YbeY is an endoribonuclease, here from Gammaproteobacteria, that helps ribosomal RNA mature. The site addressed by this 94-residue minibinder spans several strands, a largely hydrophobic loop and neighboring helices.

Target sequence: MSKVTVDLQMAFDGTGVPSKTLFEAWAEAAWQGENPTEVTIRIVDNDESRELNHQYRGKDKPTNVLSFPFEAPAGITVPLAGDLVICAPVVEQEAREQNKDAVAHWAHMVVHGMLHLQGYDHIEVNEAEVMEALEIRLLAQLGFANPYEAEETEPDS

Starting binder: RRLRDLVLEVRSPPPLRAAGGVEFRAPDVVVLFVPLEGGFRSYTVSREDLERGEAEPEVFELDEEEALAEADELDELAEREPAEIVRVVARARN

Co-folded model of the target and the binder:
Amino acid sequence: MSKVTVDLQMAFDGTGVPSKTLFEAWAEAAWQGENPTEVTIRIVDNDESRELNHQYRGKDKPTNVLSFPFEAPAGITVPLAGDLVICAPVVEQEAREQNKDAVAHWAHMVVHGMLHLQGYDHIEVNEAEVMEALEIRLLAQLGFANPYEAEETEPDS
Amino acid sequence: RRLRDLVLEVRSPPPLRAAGGVEFRAPDVVVLFVPLEGGFRSYTVSREDLERGEAEPEVFELDEEEALAEADELDELAEREPAEIVRVVARARN
Repeated sequence: MSKVTVDLQMAFDGTGVPSKTLFEAWAEAAWQGENPTEVTIRIVDNDESRELNHQYRGKDKPTNVLSFPFEAPAGITVPLAGDLVICAPVVEQEAREQNKDAVAHWAHMVVHGMLHLQGYDHIEVNEAEVMEALEIRLLAQLGFANPYEAEETEPDS
Repeated sequence: RRLRDLVLEVRSPPPLRAAGGVEFRAPDVVVLFVPLEGGFRSYTVSREDLERGEAEPEVFELDEEEALAEADELDELAEREPAEIVRVVARARN
């Protein structure tokens, strides 16, 4: 039985978005809690990503993934992890620019976002090392390469 | 501010759950409304359960009319008891 219920919202009118089954598998792999939870994964275009990024982070540009942790009232356990908003055009562009498999990059965005929903962060160096190490381990369990080594290769020979 | 007014403010379009929550707190009960596509989900917990550490909420799936009706009942309660009504403030991470 799956521990994570995904509410997939398609607000993007293009192609190349992974299946709901893949989103469910990735979200489940990244969930560290012992109890079932729910997550909304909303797939958006550049315009909506920019609007949300500007409204909530003060940055007037689209971004790959925004995580909105659900902050339940004190003392109440609500099985809602929160929302992920993933900008399909940005994810696809980043995969191309970094020479990454598109599915692998999508998986990274979901794992990254899910860890944010659970309180991981990467503002300070120590936090970033913890979060990145966990991302690498979870993506390896899903069969993906380390995303932090694949951005640029310098093999000459 | 009345709970009804906040419920109307957040009801549409399909919102981020984290960005659209509205909390009602009274001496005997806490209710959280979370907007969903086509309506709301409410989480209701007695203050007694919170104090005992047994805060498993009762969950109701509500359409807009049902959510407004519940909000009206809670607004009437707020006329008889002190109540705090707040919009849950979402914060984004990247």

All structures and outcomes came from comparing computer predictions, and none was measured. Swaps were always in the binder, and were carried forward only if they improved on the best design so far.

Trial 1 put leucine in place of both Arg17 and Ala90. In its loop, Arg17 had formed salt bridges with target Asp7 and Glu38, while Ala90 touched target Tyr56. Predicted affinity fell. Leu90 kept its partner, but Leu17 could not pair with the acids, which was probably the costlier change.

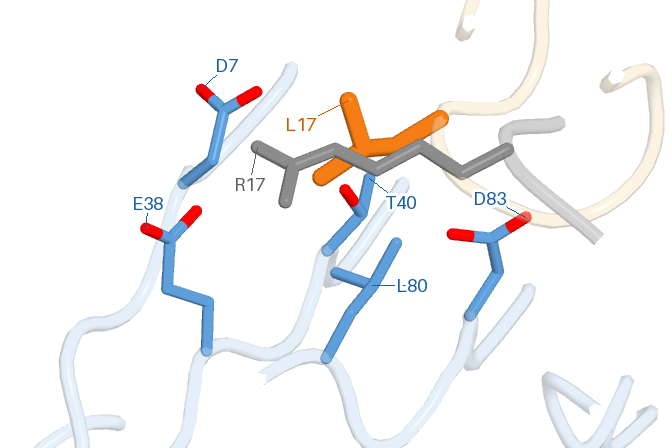
Leucine (orange) in place of Arg17 (gray), with target Asp7, Glu38, Thr40, Leu80 and Asp83 (blue). Only one of the repeated predictions is pictured each time, with dashes for its possible hydrogen bonds; only those that persist from model to model count as bonds in the text.

Trial 2 tried isoleucine in place of Leu16 and phenylalanine in place of Ala92, loop residues that both touched target Tyr56 and Phe68. Predicted affinity was lower. Both replacements still reached Phe68, but binder Asn94 lost hydrogen bonds to target Thr63 and Val65, suggesting that the ring displaced the binder's tail.

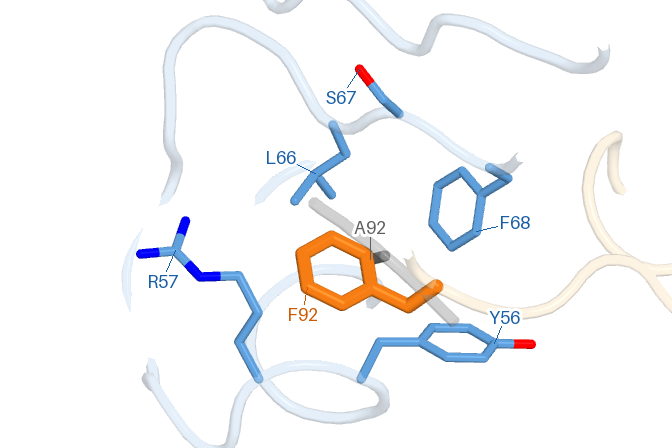
Phenylalanine in place of Ala92, near target Tyr56, Arg57, Leu66 and Phe68.

Trial 3 combined leucine in place of Ala92 with glutamate in place of Tyr43, a strand residue resting on target Val78. Predicted affinity fell sharply. The binder could not be placed reliably, so crowding at position 92 and charge beside a hydrophobic patch remained only possible causes.

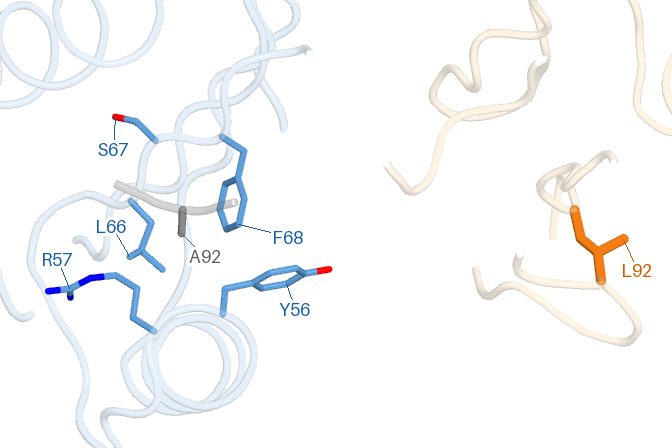
Leucine in place of Ala92, overlaid on the earlier pose beside target Tyr56, Arg57 and Phe68.

Trial 4 introduced arginine in place of Leu16 and methionine in place of Arg41, a strand residue paired with target Glu38. Predicted affinity was lower. Arg16 traded aromatic contacts for a salt bridge to target Asp83 and a hydrogen bond to Thr40, while Met41 found no stable partner. The new bonds apparently did not cover the losses.

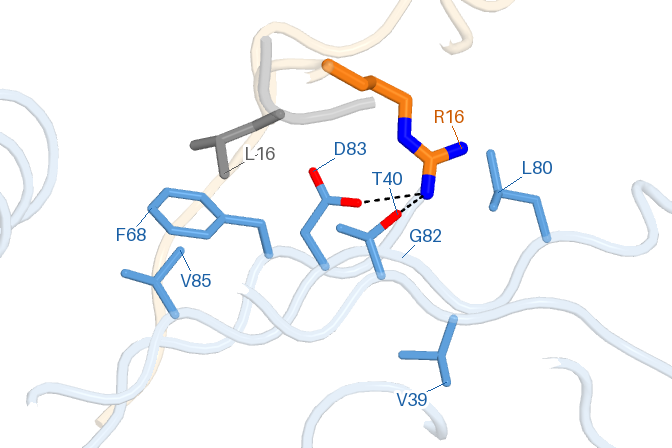
Arginine in place of Leu16, near target Thr40, Phe68 and Asp83.

Trial 5 put glutamate in place of the acid-binding Arg17 and phenylalanine in place of Leu50, a helix residue touching target Gly75. Predicted affinity fell. Phe50 covered more of the target loop, but Glu17 made only a backbone hydrogen bond to target Tyr56, probably repelled by the acids that had held arginine.

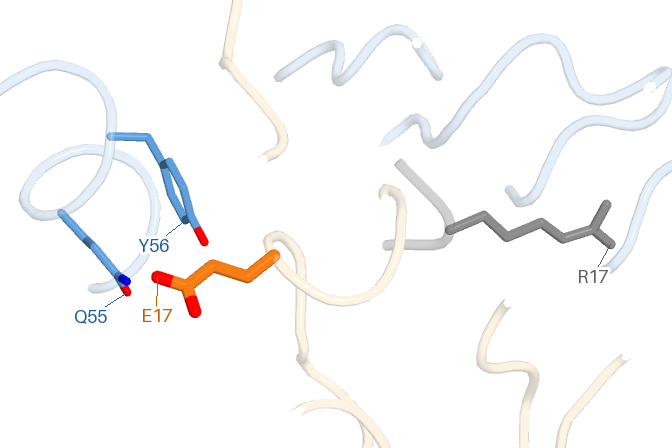
Glutamate in place of Arg17, near target Gln55 and Tyr56, with the old binder overlaid on the new pose.

Trial 6 used proline in place of Ala18 and leucine in place of Tyr43. Ala18 had touched target Phe68 and Phe70 and bonded through its backbone to Asp83. Predicted affinity was lower. Leu43 still reached target Val78, but binder residues 17 and 18 both lost their Asp83 bonds, plausibly because proline has no amide hydrogen to donate and constrains the loop.

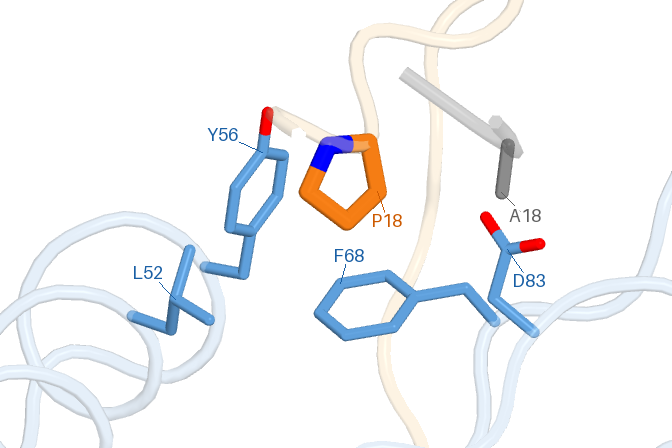
Proline in place of Ala18, near target Tyr56, Phe68 and Asp83, with the old binder overlaid on the new pose.

Trial 7 tested valine in place of Leu50 and arginine in place of the terminal Asn94, which contacted target Arg57, Thr63, Val65, His112 and His116. Predicted affinity was about the same. Val50 added target Ile76, while Arg94 gained a backbone bond to target His122, lost Val65 and brought like charge near Arg57. These effects may have cancelled, and the starting design stayed.

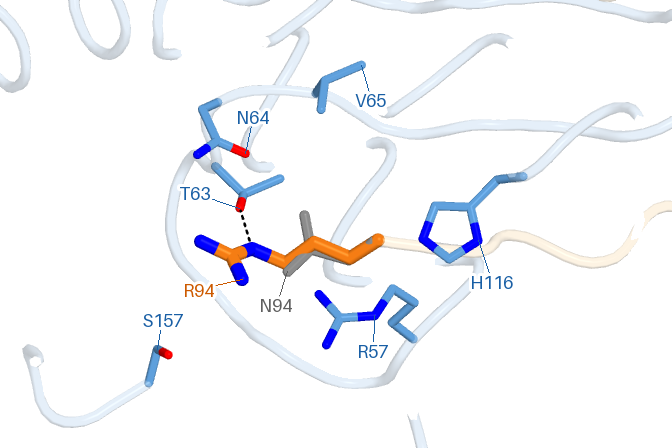
Arginine in place of Asn94, near target Arg57, Thr63 and His116.

Trial 8 put glutamine in place of Gly21 in a loop and lysine in place of Glu70 in a helix. Neither original residue had a lasting target contact. Predicted affinity rose, making this the best design so far. Gln21 lay against target Phe70 and hydrogen-bonded to the Glu71 backbone, and binder Ala19 gained a backbone bond to target Asp83. Lys70 found no partner, so glutamine seemed the likelier contributor, though it was not tested alone.

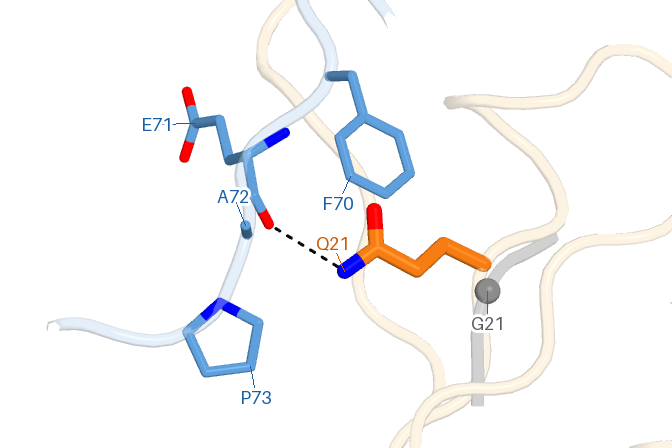
Glutamine in place of Gly21, beside target Phe70, Glu71 and Pro73.

Trial 9 tried arginine in place of that Gln21 and isoleucine in place of Thr44, a strand residue without a stable target partner. Predicted affinity hardly moved, and neither swap was kept. Arg21 reproduced glutamine's contacts, suggesting that either long polar side chain could serve.

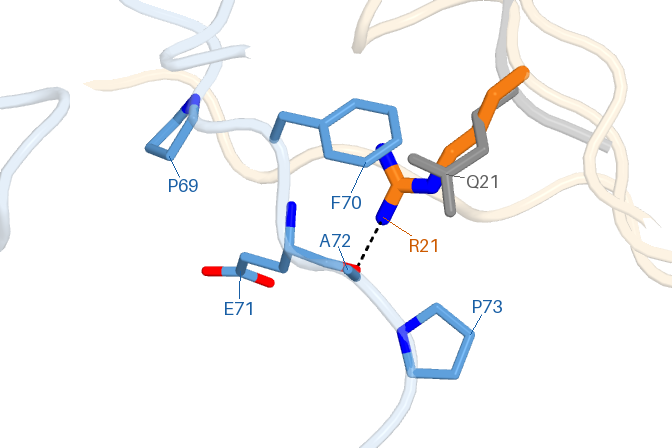
Arginine in place of Gln21, beside target Phe70 and Glu71.

Trial 10 changed two strands, with tyrosine in place of Arg25, which grazed target Pro73, and valine in place of Phe60, which lay outside the interface. Predicted affinity was higher, and both swaps were kept. Tyr25 also only grazed Pro73, and binder Ala19 lost its bond to target Asp83, so the contacts did not explain the gain.

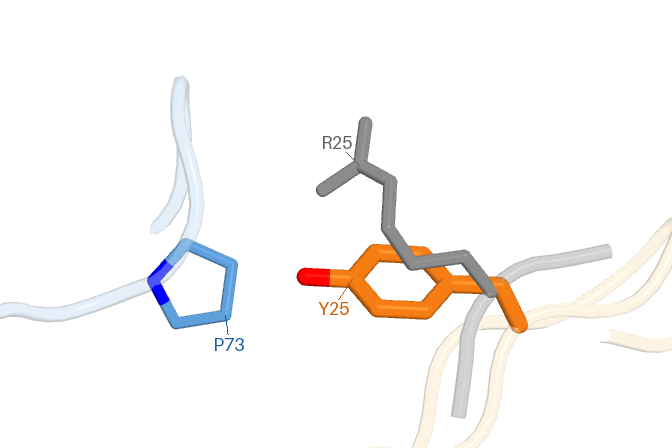
Tyrosine in place of Arg25, near target Pro73.

Trial 11 brought leucine in place of Val7 in a helix and glutamate in place of Pro13 in a loop. Neither position had engaged the target consistently. Predicted affinity rose greatly, giving a new best design so far. Neither replacement made a stable contact, but binder Arg17 now also pressed against target Asp7, and Ala19 regained its bond to target Asp83. The swaps may have acted indirectly, by settling the binding loop.

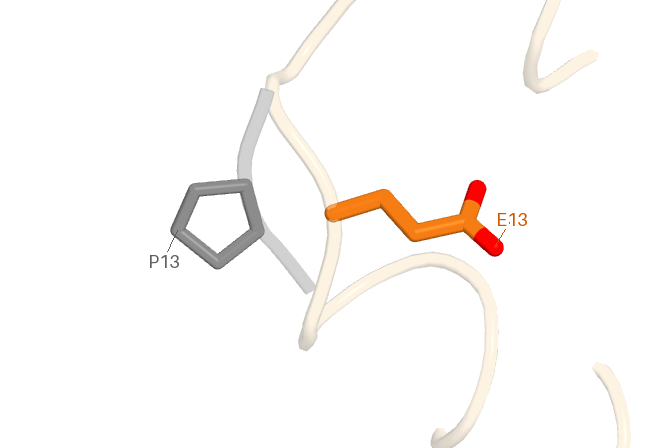
Glutamate in place of Pro13, with no target residue close enough to draw.

Trial 12 put phenylalanine in place of Val34, a strand residue against target Phe70 and Leu80, and alanine in place of Tyr43, which covered target Val78. Predicted affinity fell. Phe34 extended to Val78 while Ala43 lost contact, so the added ring apparently could not stand in for the one removed.

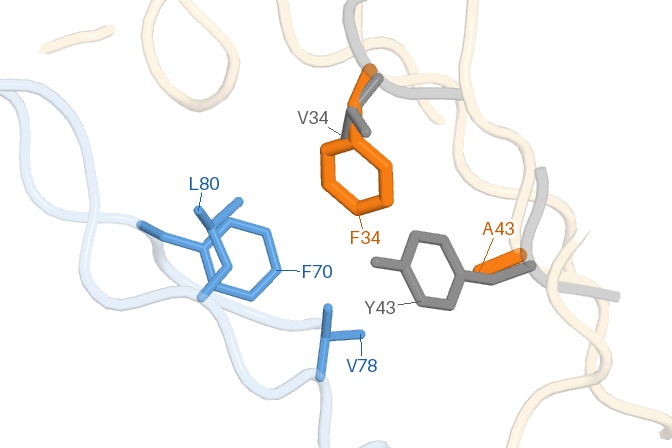
Phenylalanine in place of Val34 and alanine in place of Tyr43, with target Phe70, Val78 and Leu80.

Trial 13 tested phenylalanine in place of Pro14, a loop residue touching target Arg42, and tyrosine in place of Leu32, a strand residue touching target Phe70. Predicted affinity was far lower. Tyr32 reached more of the hydrophobic loop, but Phe14 moved to target Glu48, Glu51 and Leu52, and binder residues 15 to 17 each lost a contact. Disturbing that loop may have outweighed the extra packing.

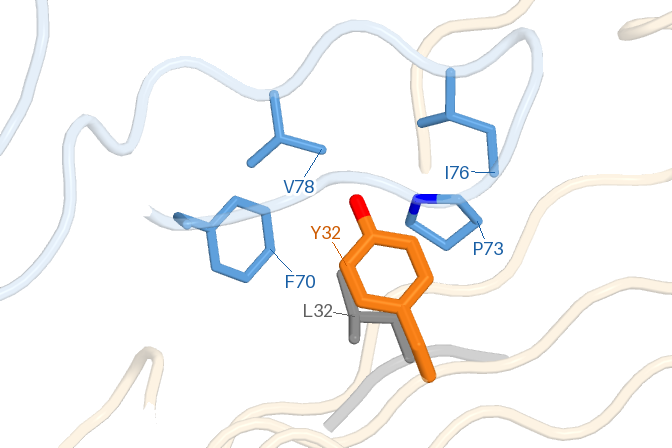
Tyrosine in place of Leu32, with target Phe70, Pro73, Ile76 and Val78.

Trial 14 used glutamine in place of Arg41 and lysine in place of Arg93, which had formed salt bridges with target Glu38 and Asp121, respectively. Predicted affinity fell. Lys93 kept the backbone bond to target Ser67, but both bridges disappeared, the likely cause. Even the positively charged lysine did not preserve arginine's pairing.

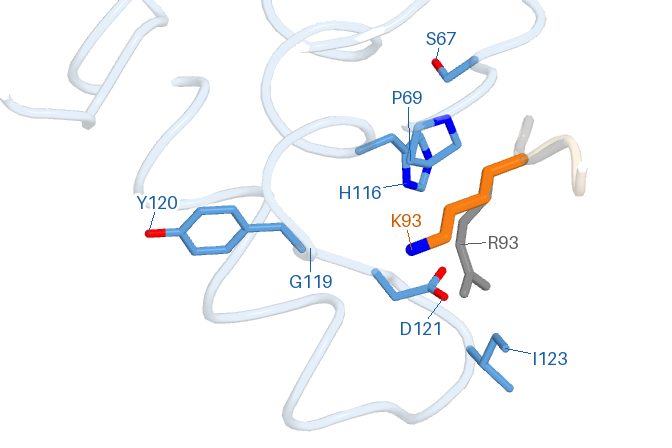
Lysine in place of Arg93, near target Ser67, Pro69, His116 and Asp121.

Trial 15 put serine in place of Pro14, beside target Arg42, and valine in place of Ala19, which touched target Phe68 and bonded to Asp83. Predicted affinity was essentially unchanged, and neither swap was kept. Ser14 hydrogen-bonded to target Arg42 and Glu48, and Val19 added target Tyr56. Both retained the original partners, which may explain the tolerance.

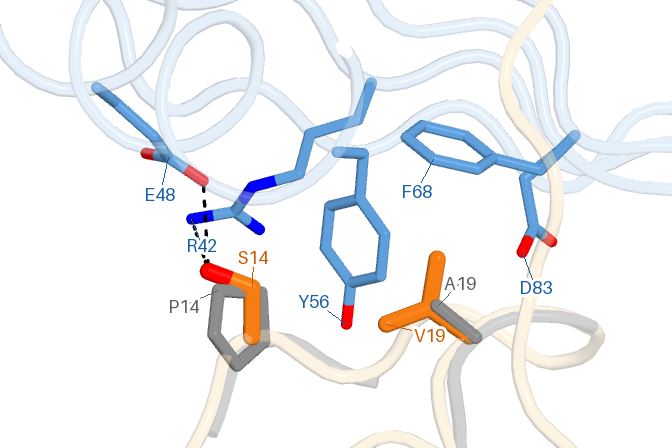
Valine in place of Ala19 and serine in place of Pro14, with target Arg42, Glu48, Tyr56, Phe68 and Asp83.

Trial 16 tried glutamate in place of the same Ala19 and isoleucine in place of Val34, beside target Phe70 and Leu80. Predicted affinity fell steeply. Ile34 held both contacts, whereas Glu19 left target Phe68 and Asp83 for Tyr56. Since valine had been tolerated, negative charge near Asp83 was the likelier problem.

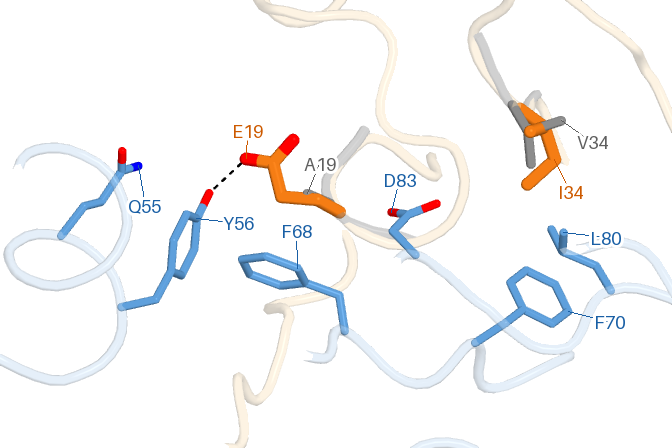
Glutamate in place of Ala19 and isoleucine in place of Val34, with target Tyr56, Phe68, Phe70, Leu80 and Asp83.

Trial 17 combined glutamate in place of Pro14, next to target Arg42, with tyrosine in place of Ala18, against target Phe68 and Phe70. Predicted affinity was much lower. Tyr18 reached target Glu38 and Leu80 but left Phe68, Glu14 had no stable partner, and binder Pro15 and Leu16 lost contacts. The large ring may have forced the loop to shift, though either swap could have contributed.

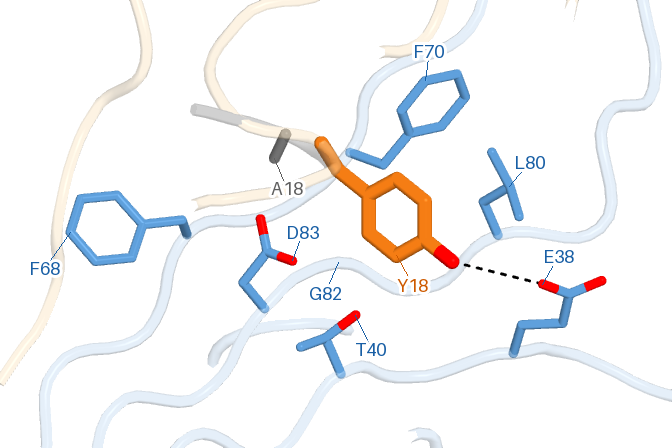
Tyrosine in place of Ala18, with target Glu38, Phe68, Phe70, Leu80 and Asp83.

The best design overall came from trial 11, with a confidently modelled interface and far higher predicted affinity than the start. It carried Leu7, Glu13, Gln21, Tyr25, Val60 and Lys70.

Final binder: RRLRDLLLEVRSEPPLRAAGQVEFYAPDVVVLFVPLEGGFRSYTVSREDLERGEAEPEVVELDEEEALAKADELDELAEREPAEIVRVVARARN

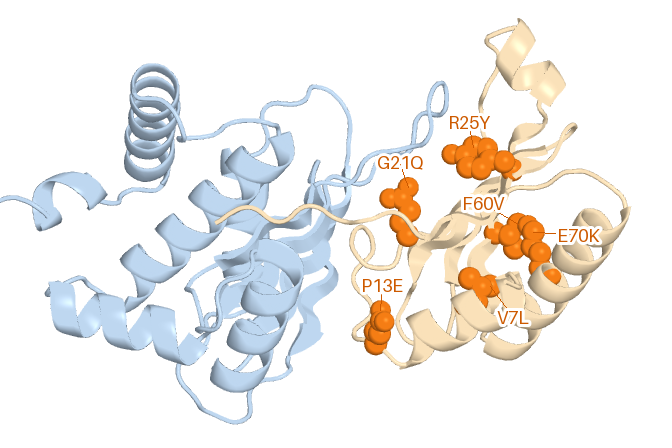
The final complex, with the target pale blue, the binder pale orange and side chains that differ from the start as orange spheres.

The predictions favored a binder loop whose backbone at positions 17 to 19 bonded to target Asp83. That loop did best with leucine at 16, arginine at 17 for target Asp7 and Glu38, small nonpolar residues at 18 and 19, and a long polar side chain at 21. They also favored hydrophobic residues at binder positions 32, 34, 43 and 50 against the target loop from Phe70 to Leu80, arginines at 41 and 93 for target Glu38 and Asp121, and alanine at 92. Positions without direct contacts mattered too. Because swaps came in pairs, individual blame remained uncertain, but the predictions argued against acids at 17 or 19, proline at 18, bulk at 14, 18 or 92, and giving up the arginine salt bridges.